# Substitutions in a helical minibinder against EVA19_04720

A single phenylalanine sits among the alanines, leucines and charged residues of a helix in EVA19_04720, a nucleoid-associated protein from Actinomycetota. Its ring lay in the middle of the site covered by a 92-residue minibinder.

The target sequence, which may be one domain of the protein: MSETSPGDPLLAQAQGLQQQLLEQRKEISSTVVEGSAGGGAVTVSMQADGTVLEVHIDPDAVDSDEITMLEDLVAAAFRDGLRRCGNAQAAAMARVGSIALPDDGG

The starting binder: SAEEQLARAREEFERFLAEHPGRAAGPEEVKRMFEFLEEAFDDMLAFYRRELAERGETDPEVRLARLIELIDQFRALMDLFRRTYEEALAAQ

Structure prediction before any mutation:
Amino acid sequence: MSETSPGDPLLAQAQGLQQQLLEQRKEISSTVVEGSAGGGAVTVSMQADGTVLEVHIDPDAVDSDEITMLEDLVAAAFRDGLRRCGNAQAAAMARVGSIALPDDGG
Amino acid sequence: SAEEQLARAREEFERFLAEHPGRAAGPEEVKRMFEFLEEAFDDMLAFYRRELAERGETDPEVRLARLIELIDQFRALMDLFRRTYEEALAAQ
Repeated sequence: MSETSPGDPLLAQAQGLQQQLLEQRKEISSTVVEGSAGGGAVTVSMQADGTVLEVHIDPDAVDSDEITMLEDLVAAAFRDGLRRCGNAQAAAMARVGSIALPDDGG
Repeated sequence: SAEEQLARAREEFERFLAEHPGRAAGPEEVKRMFEFLEEAFDDMLAFYRRELAERGETDPEVRLARLIELIDQFRALMDLFRRTYEEALAAQ
């Protein structure tokens, strides 16, 4: 079949993929994760799409003279948050169903 | 530079997709995408520290602002990877 028309199995497959991607994106953008480091001394709240919502630093847990330690904690908290974003995106795919193209879609 | 590192990470991800054409959609591809992001972050953090050391920058406010800028760059990279992934799916 060299052309696409309404009711074509290939067209229906494409529309189903678009719907699955839209539902997946909605779940990802509504999911909030929290990365942390230093036993909670620094936390980074993020949406699973990578949007940073808040960086919180516990002033009681931070040595005043150690800027490199603070930088390390912020970086580690963000790295933990990035890993959690990946976990959340994988879970969203599992809940909506894997986005997979059928082998016989043509 | 940070822009070069972002472009390199995208090229590696696009190569991965091209080498696995029947497996472009799924949890494993998402995990691999985030592994590329973690590697890119480690490289960019190393570059950030080297750049500041070469400049002799010790002002905590300047250093922290630069780190936040690095973190912001990852939102753009995550968007870029996501769009590349979606375009690859749509092309199949």

The binder met the target with its second and third helices. Binder residues F41, I71 and F74 gathered around that phenylalanine, target F78, while binder D42, R49 and R63 formed salt bridges with target R79, D72 and E71, respectively.

All structures and binding effects here are a prediction model's plausible guesses, and none was measured. Each variant was built from and compared with the parent, meaning the best design up to that point.

## R to K at position 63

Computed binding fell sharply with this substitution. In the parent, R63 on the binder's third helix rested against target E71 and formed a salt bridge with it. With lysine, the binder could not be placed reliably. Lysine keeps the positive charge but has a shorter reach and fewer hydrogen-bond donors; without a trustworthy structure, the cause of the loss remained unclear.

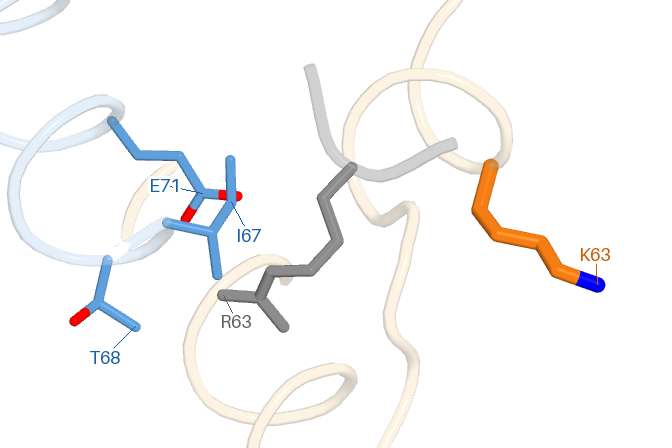
R to K at position 63, overlaid on the parent's pose near target I67, T68 and E71, with the old side chain gray, the new one orange and target residues blue. Throughout, dashed lines are the polar contacts of just the one model drawn; only those that persist from model to model count as bonds in the text.

## F to W at position 34 and L to K at position 67

This pair was predicted to be severely damaging. Binder F34 had covered target L82, C85, G86 and Q89, and binder L67 had touched target E71 and V74. No dependable arrangement emerged for the variant. The larger ring may have crowded the target helix, or the lysine may have buried a charge, but the effects could not be separated.

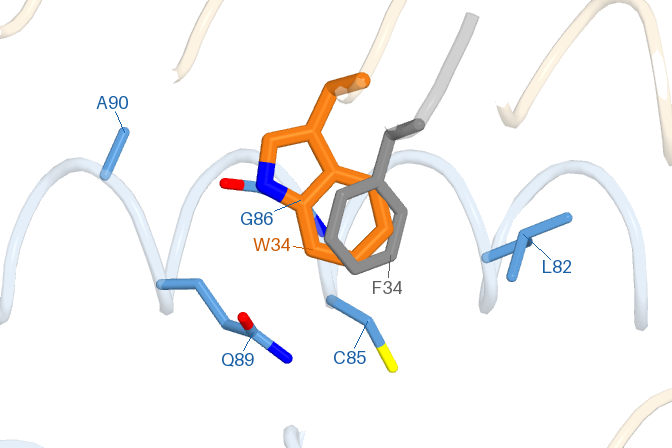
F to W at position 34, overlaid on the parent's pose beside target L82, C85, G86, Q89 and A90.

## R to L at position 82

Leucine here was predicted to be tolerated, without enough benefit to be kept. Binder R82 had been close to another positive residue, target R25, and leucine replaced that pairing with a nonpolar contact. Binder P27 and K31 also reached target A90, but binder Y48 lost its hydrogen bond to target E71. The gains and losses may have offset each other.

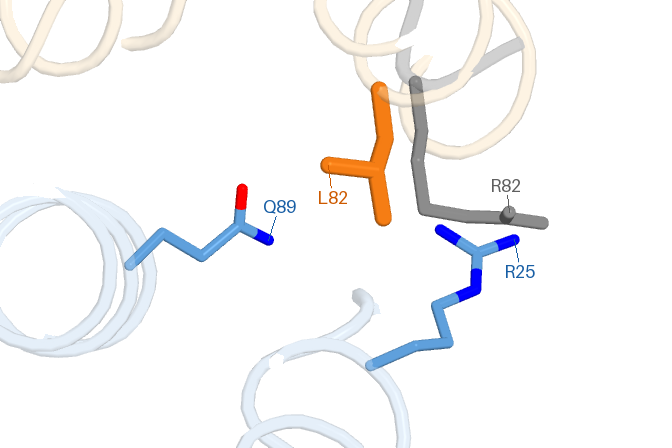
R to L at position 82, with target R25 and Q89.

## R to L at position 63

Computed binding hardly moved, and the parent stayed. The leucine gave up the salt bridge to target E71 and leaned on target I67 as the binder shifted, while binder R49 gained a hydrogen bond to the backbone of target T68. The bridge from position 63 therefore looked dispensable, so breaking it would not by itself explain the lysine result.

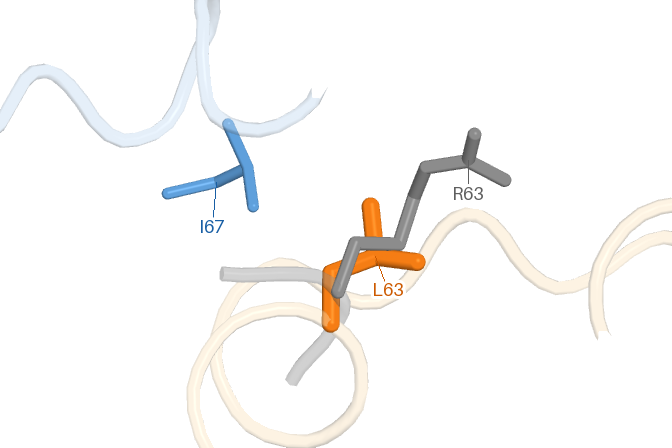
R to L at position 63 beside target I67, with the parent overlaid on the new pose.

## P to E at position 60

The modelled interaction was about as strong as before. Binder P60 had sat against target I67, whereas glutamate only grazed V62 and S64 in a target loop. The binder moved, picking up contacts with target A90 and losing the one between its own L45 and target A75. Proline seemed replaceable, but the substitution was not carried forward.

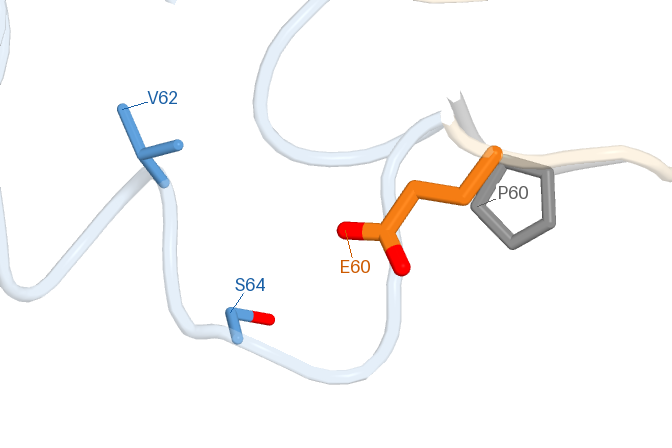
P to E at position 60 near target V62 and S64, with the parent overlaid on the new pose.

## F to N at position 34 and D to Y at position 42

Together these were predicted to be neutral, leaving the parent in place. Of the target residues under the old ring, the smaller binder N34 reached only L82. Binder Y42 traded the salt bridge with target R79 for packing against R79 and A75, and the pose shifted. The tyrosine's added surface may have made up for the missing phenylalanine.

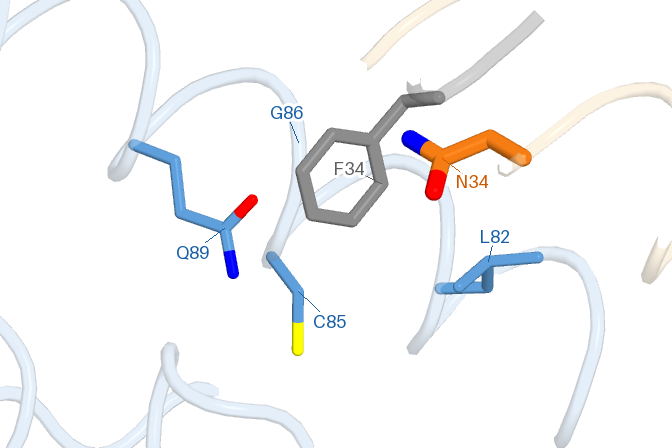
F to N at position 34, with target L82, C85, G86 and Q89.

## R to N at position 82

Asparagine brought a predicted gain, and this variant became the parent. The binder repositioned, and the like-charge pairing with target R25 gave way to contacts with a target loop: N82 lay against D49 and hydrogen-bonded to its backbone and to T51. Binder F34 also reached this loop, at D49 and G50, while leaving target Q89.

Leucine had removed the same positive charge without benefit. The advantage thus probably came from the short amide's hydrogen bonds and the accompanying change in pose.

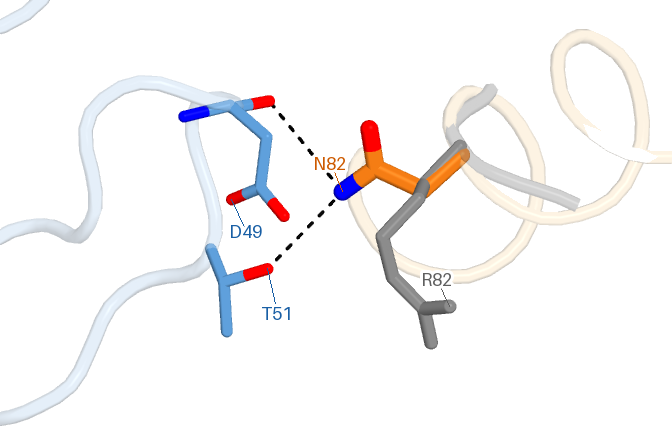
R to N at position 82 beside target D49 and T51, with the previous parent overlaid on the new pose.

## V to T at position 30 and I to A at position 71

The modelled interaction became much weaker. Binder T30 retained valine's contacts with target Q89 and M93 and added A90. Binder I71 had spanned target V55, V74 and F78, but alanine reached only F78. As the binder shifted, its F34 also lost target D49, G50 and L82. A gap in the hydrophobic core of the interface was a likely cause, although neither substitution was tried alone.

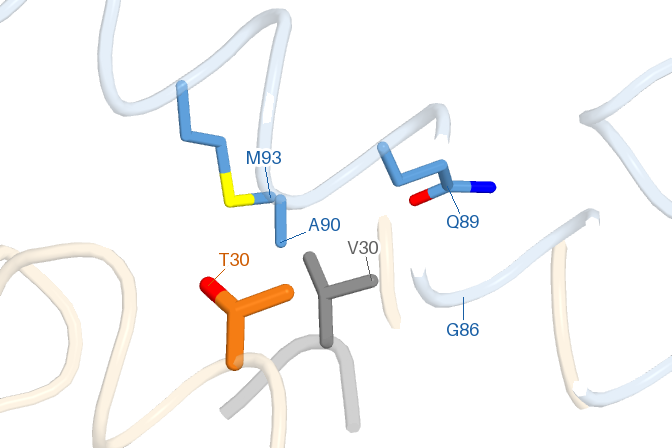
V to T at position 30, with target G86, Q89, A90 and M93.

## R to H at position 63 and E to R at position 86

The combination left computed binding essentially level and was not kept. Binder H63 held on to target I67 without the salt bridge to E71, much as leucine had. Binder E86 had only brushed target R25, and arginine put a like charge near it. Both charge pairings appeared to matter little in this setting.

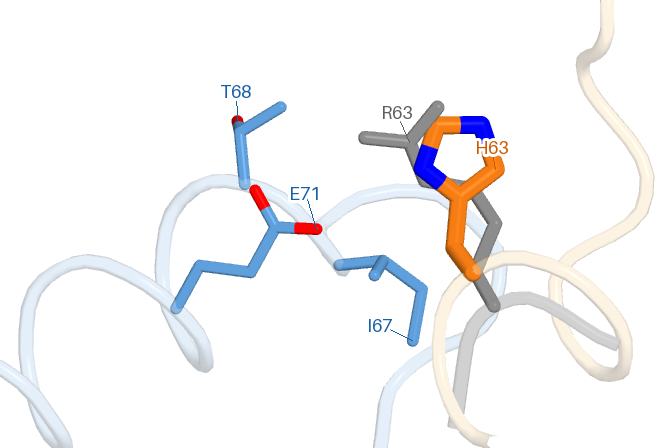
R to H at position 63, with target I67, T68 and E71.

## L to W at position 64

Tryptophan was predicted to destabilize the complex. Binder L64 had made only glancing contact with target V62, I67 and L70, while the larger ring pressed against I57 and L70. However, the binder shifted, its I71 lost target V74, and its N82 lost the hydrogen bond to target T51. Filling space at one spot seemed to cost more useful contacts elsewhere.

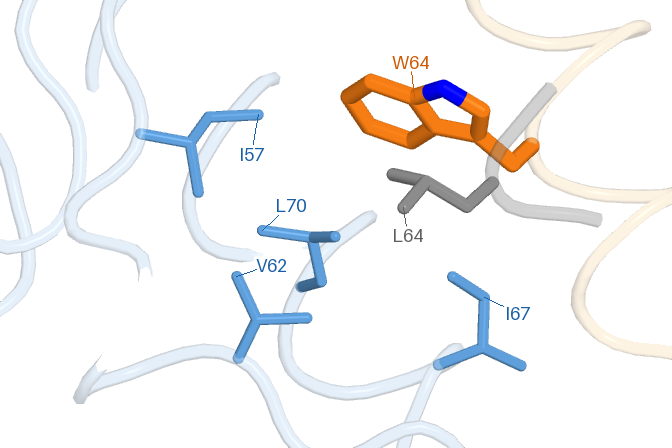
L to W at position 64, with target I57, V62, I67 and L70.

## A to S at position 2

There was no appreciable predicted gain or loss, so alanine stayed. Position 2 lay in the binder's first helix, where neither side chain made lasting contact with the target. A hydrogen bond appeared between binder R75 and the backbone of target L53, with no obvious link to the substitution.

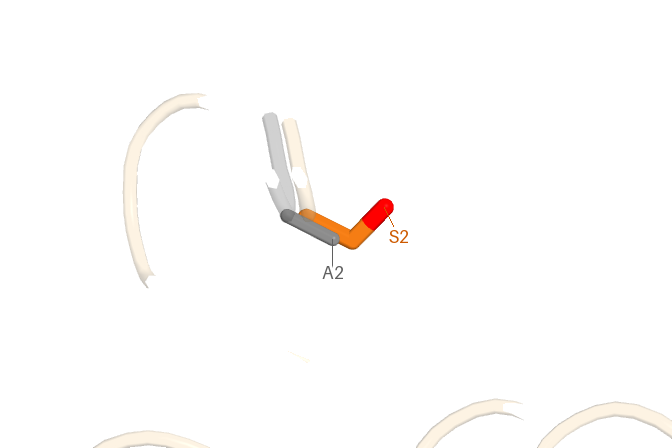
A to S at position 2, with no target residue near enough to show.

## E to R at position 38 and N to R at position 82

These substitutions produced a large predicted loss. Binder E38 had lain against target R79 and L82; arginine lost L82 and placed a positive charge beside R79. At binder position 82, arginine still touched target D49 and hydrogen-bonded to T51, but lacked the bond to the D49 backbone. Charge repulsion and the reversal of the earlier favorable substitution may both have contributed.

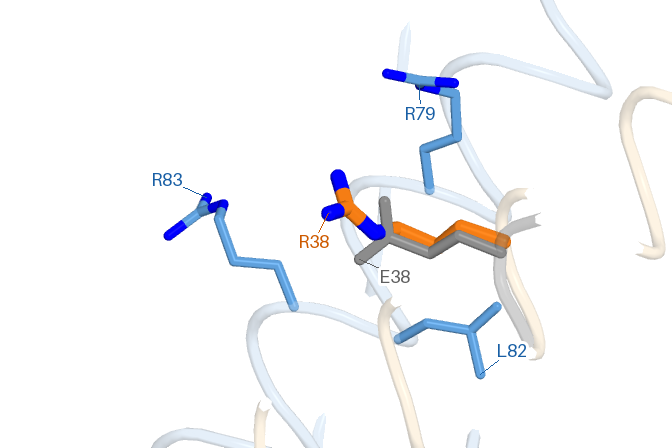
E to R at position 38, with target R79, L82 and R83.

## M to Y at position 78

Computed binding dropped steeply. Binder M78 had rested on target G50. Tyrosine made more contacts locally, touching target D49 and G50 and hydrogen-bonding to Q89 and the backbone of A48. Yet the binder moved, and its F34 came away from target D49, G50 and L82. The rigid ring probably disturbed packing that flexible methionine had allowed.

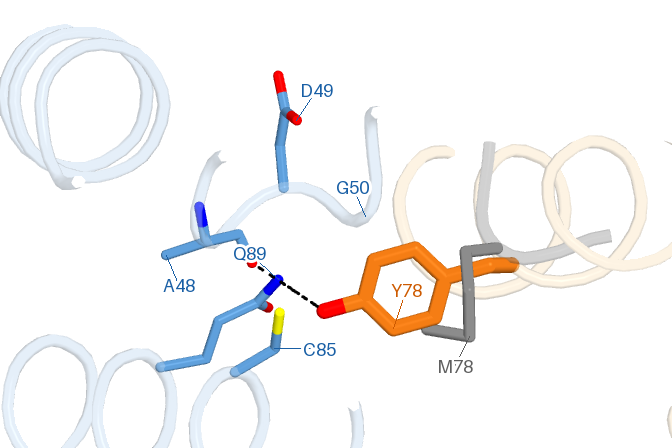
M to Y at position 78 among target A48, D49, G50, C85 and Q89, with the parent overlaid on the new pose.

## E to D at position 38 and F to D at position 41

The two aspartates were predicted to be highly damaging. In the parent, binder E38 had touched target R79 and L82, and binder F41 had covered target V74, A75 and F78. The variant's placement was too uncertain to read contacts from. Burying a carboxylate against that nonpolar patch would be costly, which made position 41 the likelier cause, though shortening residue 38 could also have mattered.

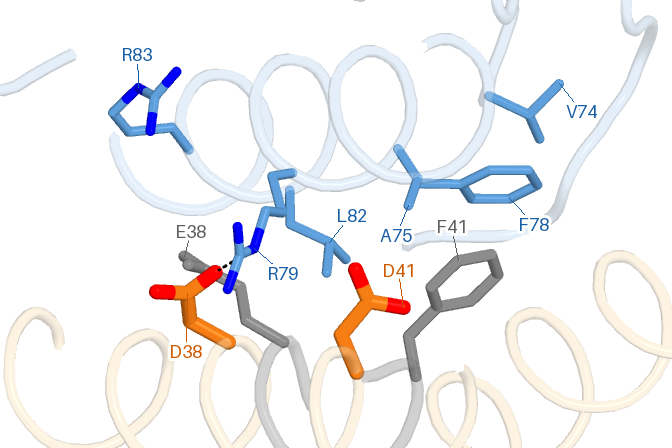
F to D at position 41 and E to D at position 38, with target V74, A75, F78, R79, L82 and R83.

## L to R at position 37 and F to V at position 41

The modelled interaction got stronger, and both substitutions passed into the new parent. Binder R37 kept leucine's contact with target L82, plausibly through the nonpolar stem of its side chain. Binder V41 stayed on target A75 and F78 and exchanged V74 for R79. Binder F74 took up target V74 instead, although binder I71 lost target F78.

A smaller hydrophobic residue may have let the helices settle together more comfortably, but the gain could be credited only to the pair.

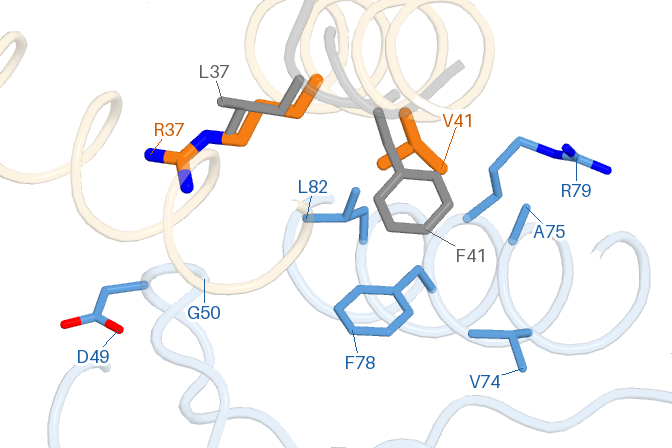
F to V at position 41 and L to R at position 37, with target D49, G50, V74, A75, F78, R79 and L82.

## E to A at position 38 and N to P at position 82

Computed binding went down, and the parent was retained. Binder A38 still touched target R79, with a backbone hydrogen bond as well, but no longer reached target L82. Binder P82 lost asparagine's hydrogen bond to target T51 and found no stable partner. Proline also lacks the backbone NH that supports a helix, so strain may have added to the cost of the missing contacts.

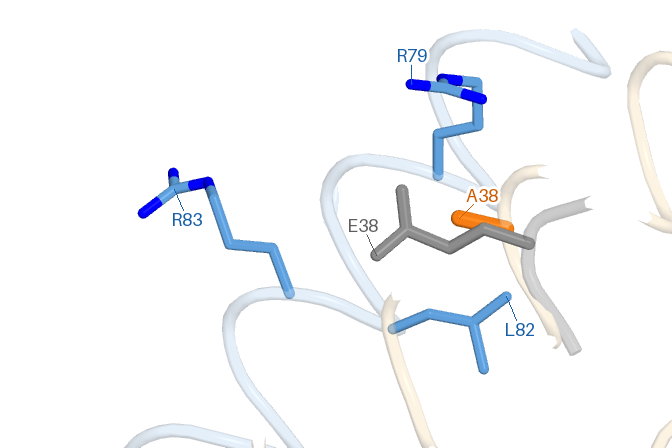
E to A at position 38, with target R79, L82 and R83.

## The resulting design

The best design overall carried L to R at position 37, F to V at position 41 and R to N at position 82. Its computed binding was far above that of the starting binder, and its interface was predicted with confidence.

Its sequence: SAEEQLARAREEFERFLAEHPGRAAGPEEVKRMFEFREEAVDDMLAFYRRELAERGETDPEVRLARLIELIDQFRALMDLFNRTYEEALAAQ

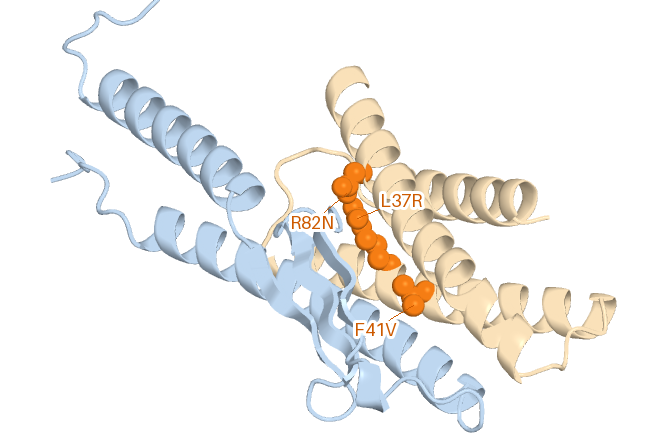
The whole final complex, with the target pale blue, the binder pale orange and the side chains that differ from the start as orange spheres.

## What this target wants from a binder

The predictions favored a hydrophobic center of well-fitted side chains. Binder V41 and F74 met target A75 and F78, binder I71 reached target V55, and binder F34, R37 and M78 surrounded target L82. Valine at 41 together with arginine at 37 was preferred to the original pair, and methionine at 78 was much preferred to tyrosine.

Around that center, they favored asparagine at binder position 82, hydrogen-bonded to target T51, and glutamate at 38 beside target R79. Binder D42 formed a salt bridge with that same arginine, and binder R49 paired with target E71 and D72, though position 49 was never varied. Binder position 63 accepted arginine, leucine or, in a paired substitution, histidine, while lysine failed for no clear reason.

The predictions argued against large rings at binder positions 64 and 78, even when they added local contacts. More tentatively, since these came in pairs, they disfavored tryptophan at 34, positive charge at 38, aspartate at 41, lysine at 67, alanine at 71 and proline at 82.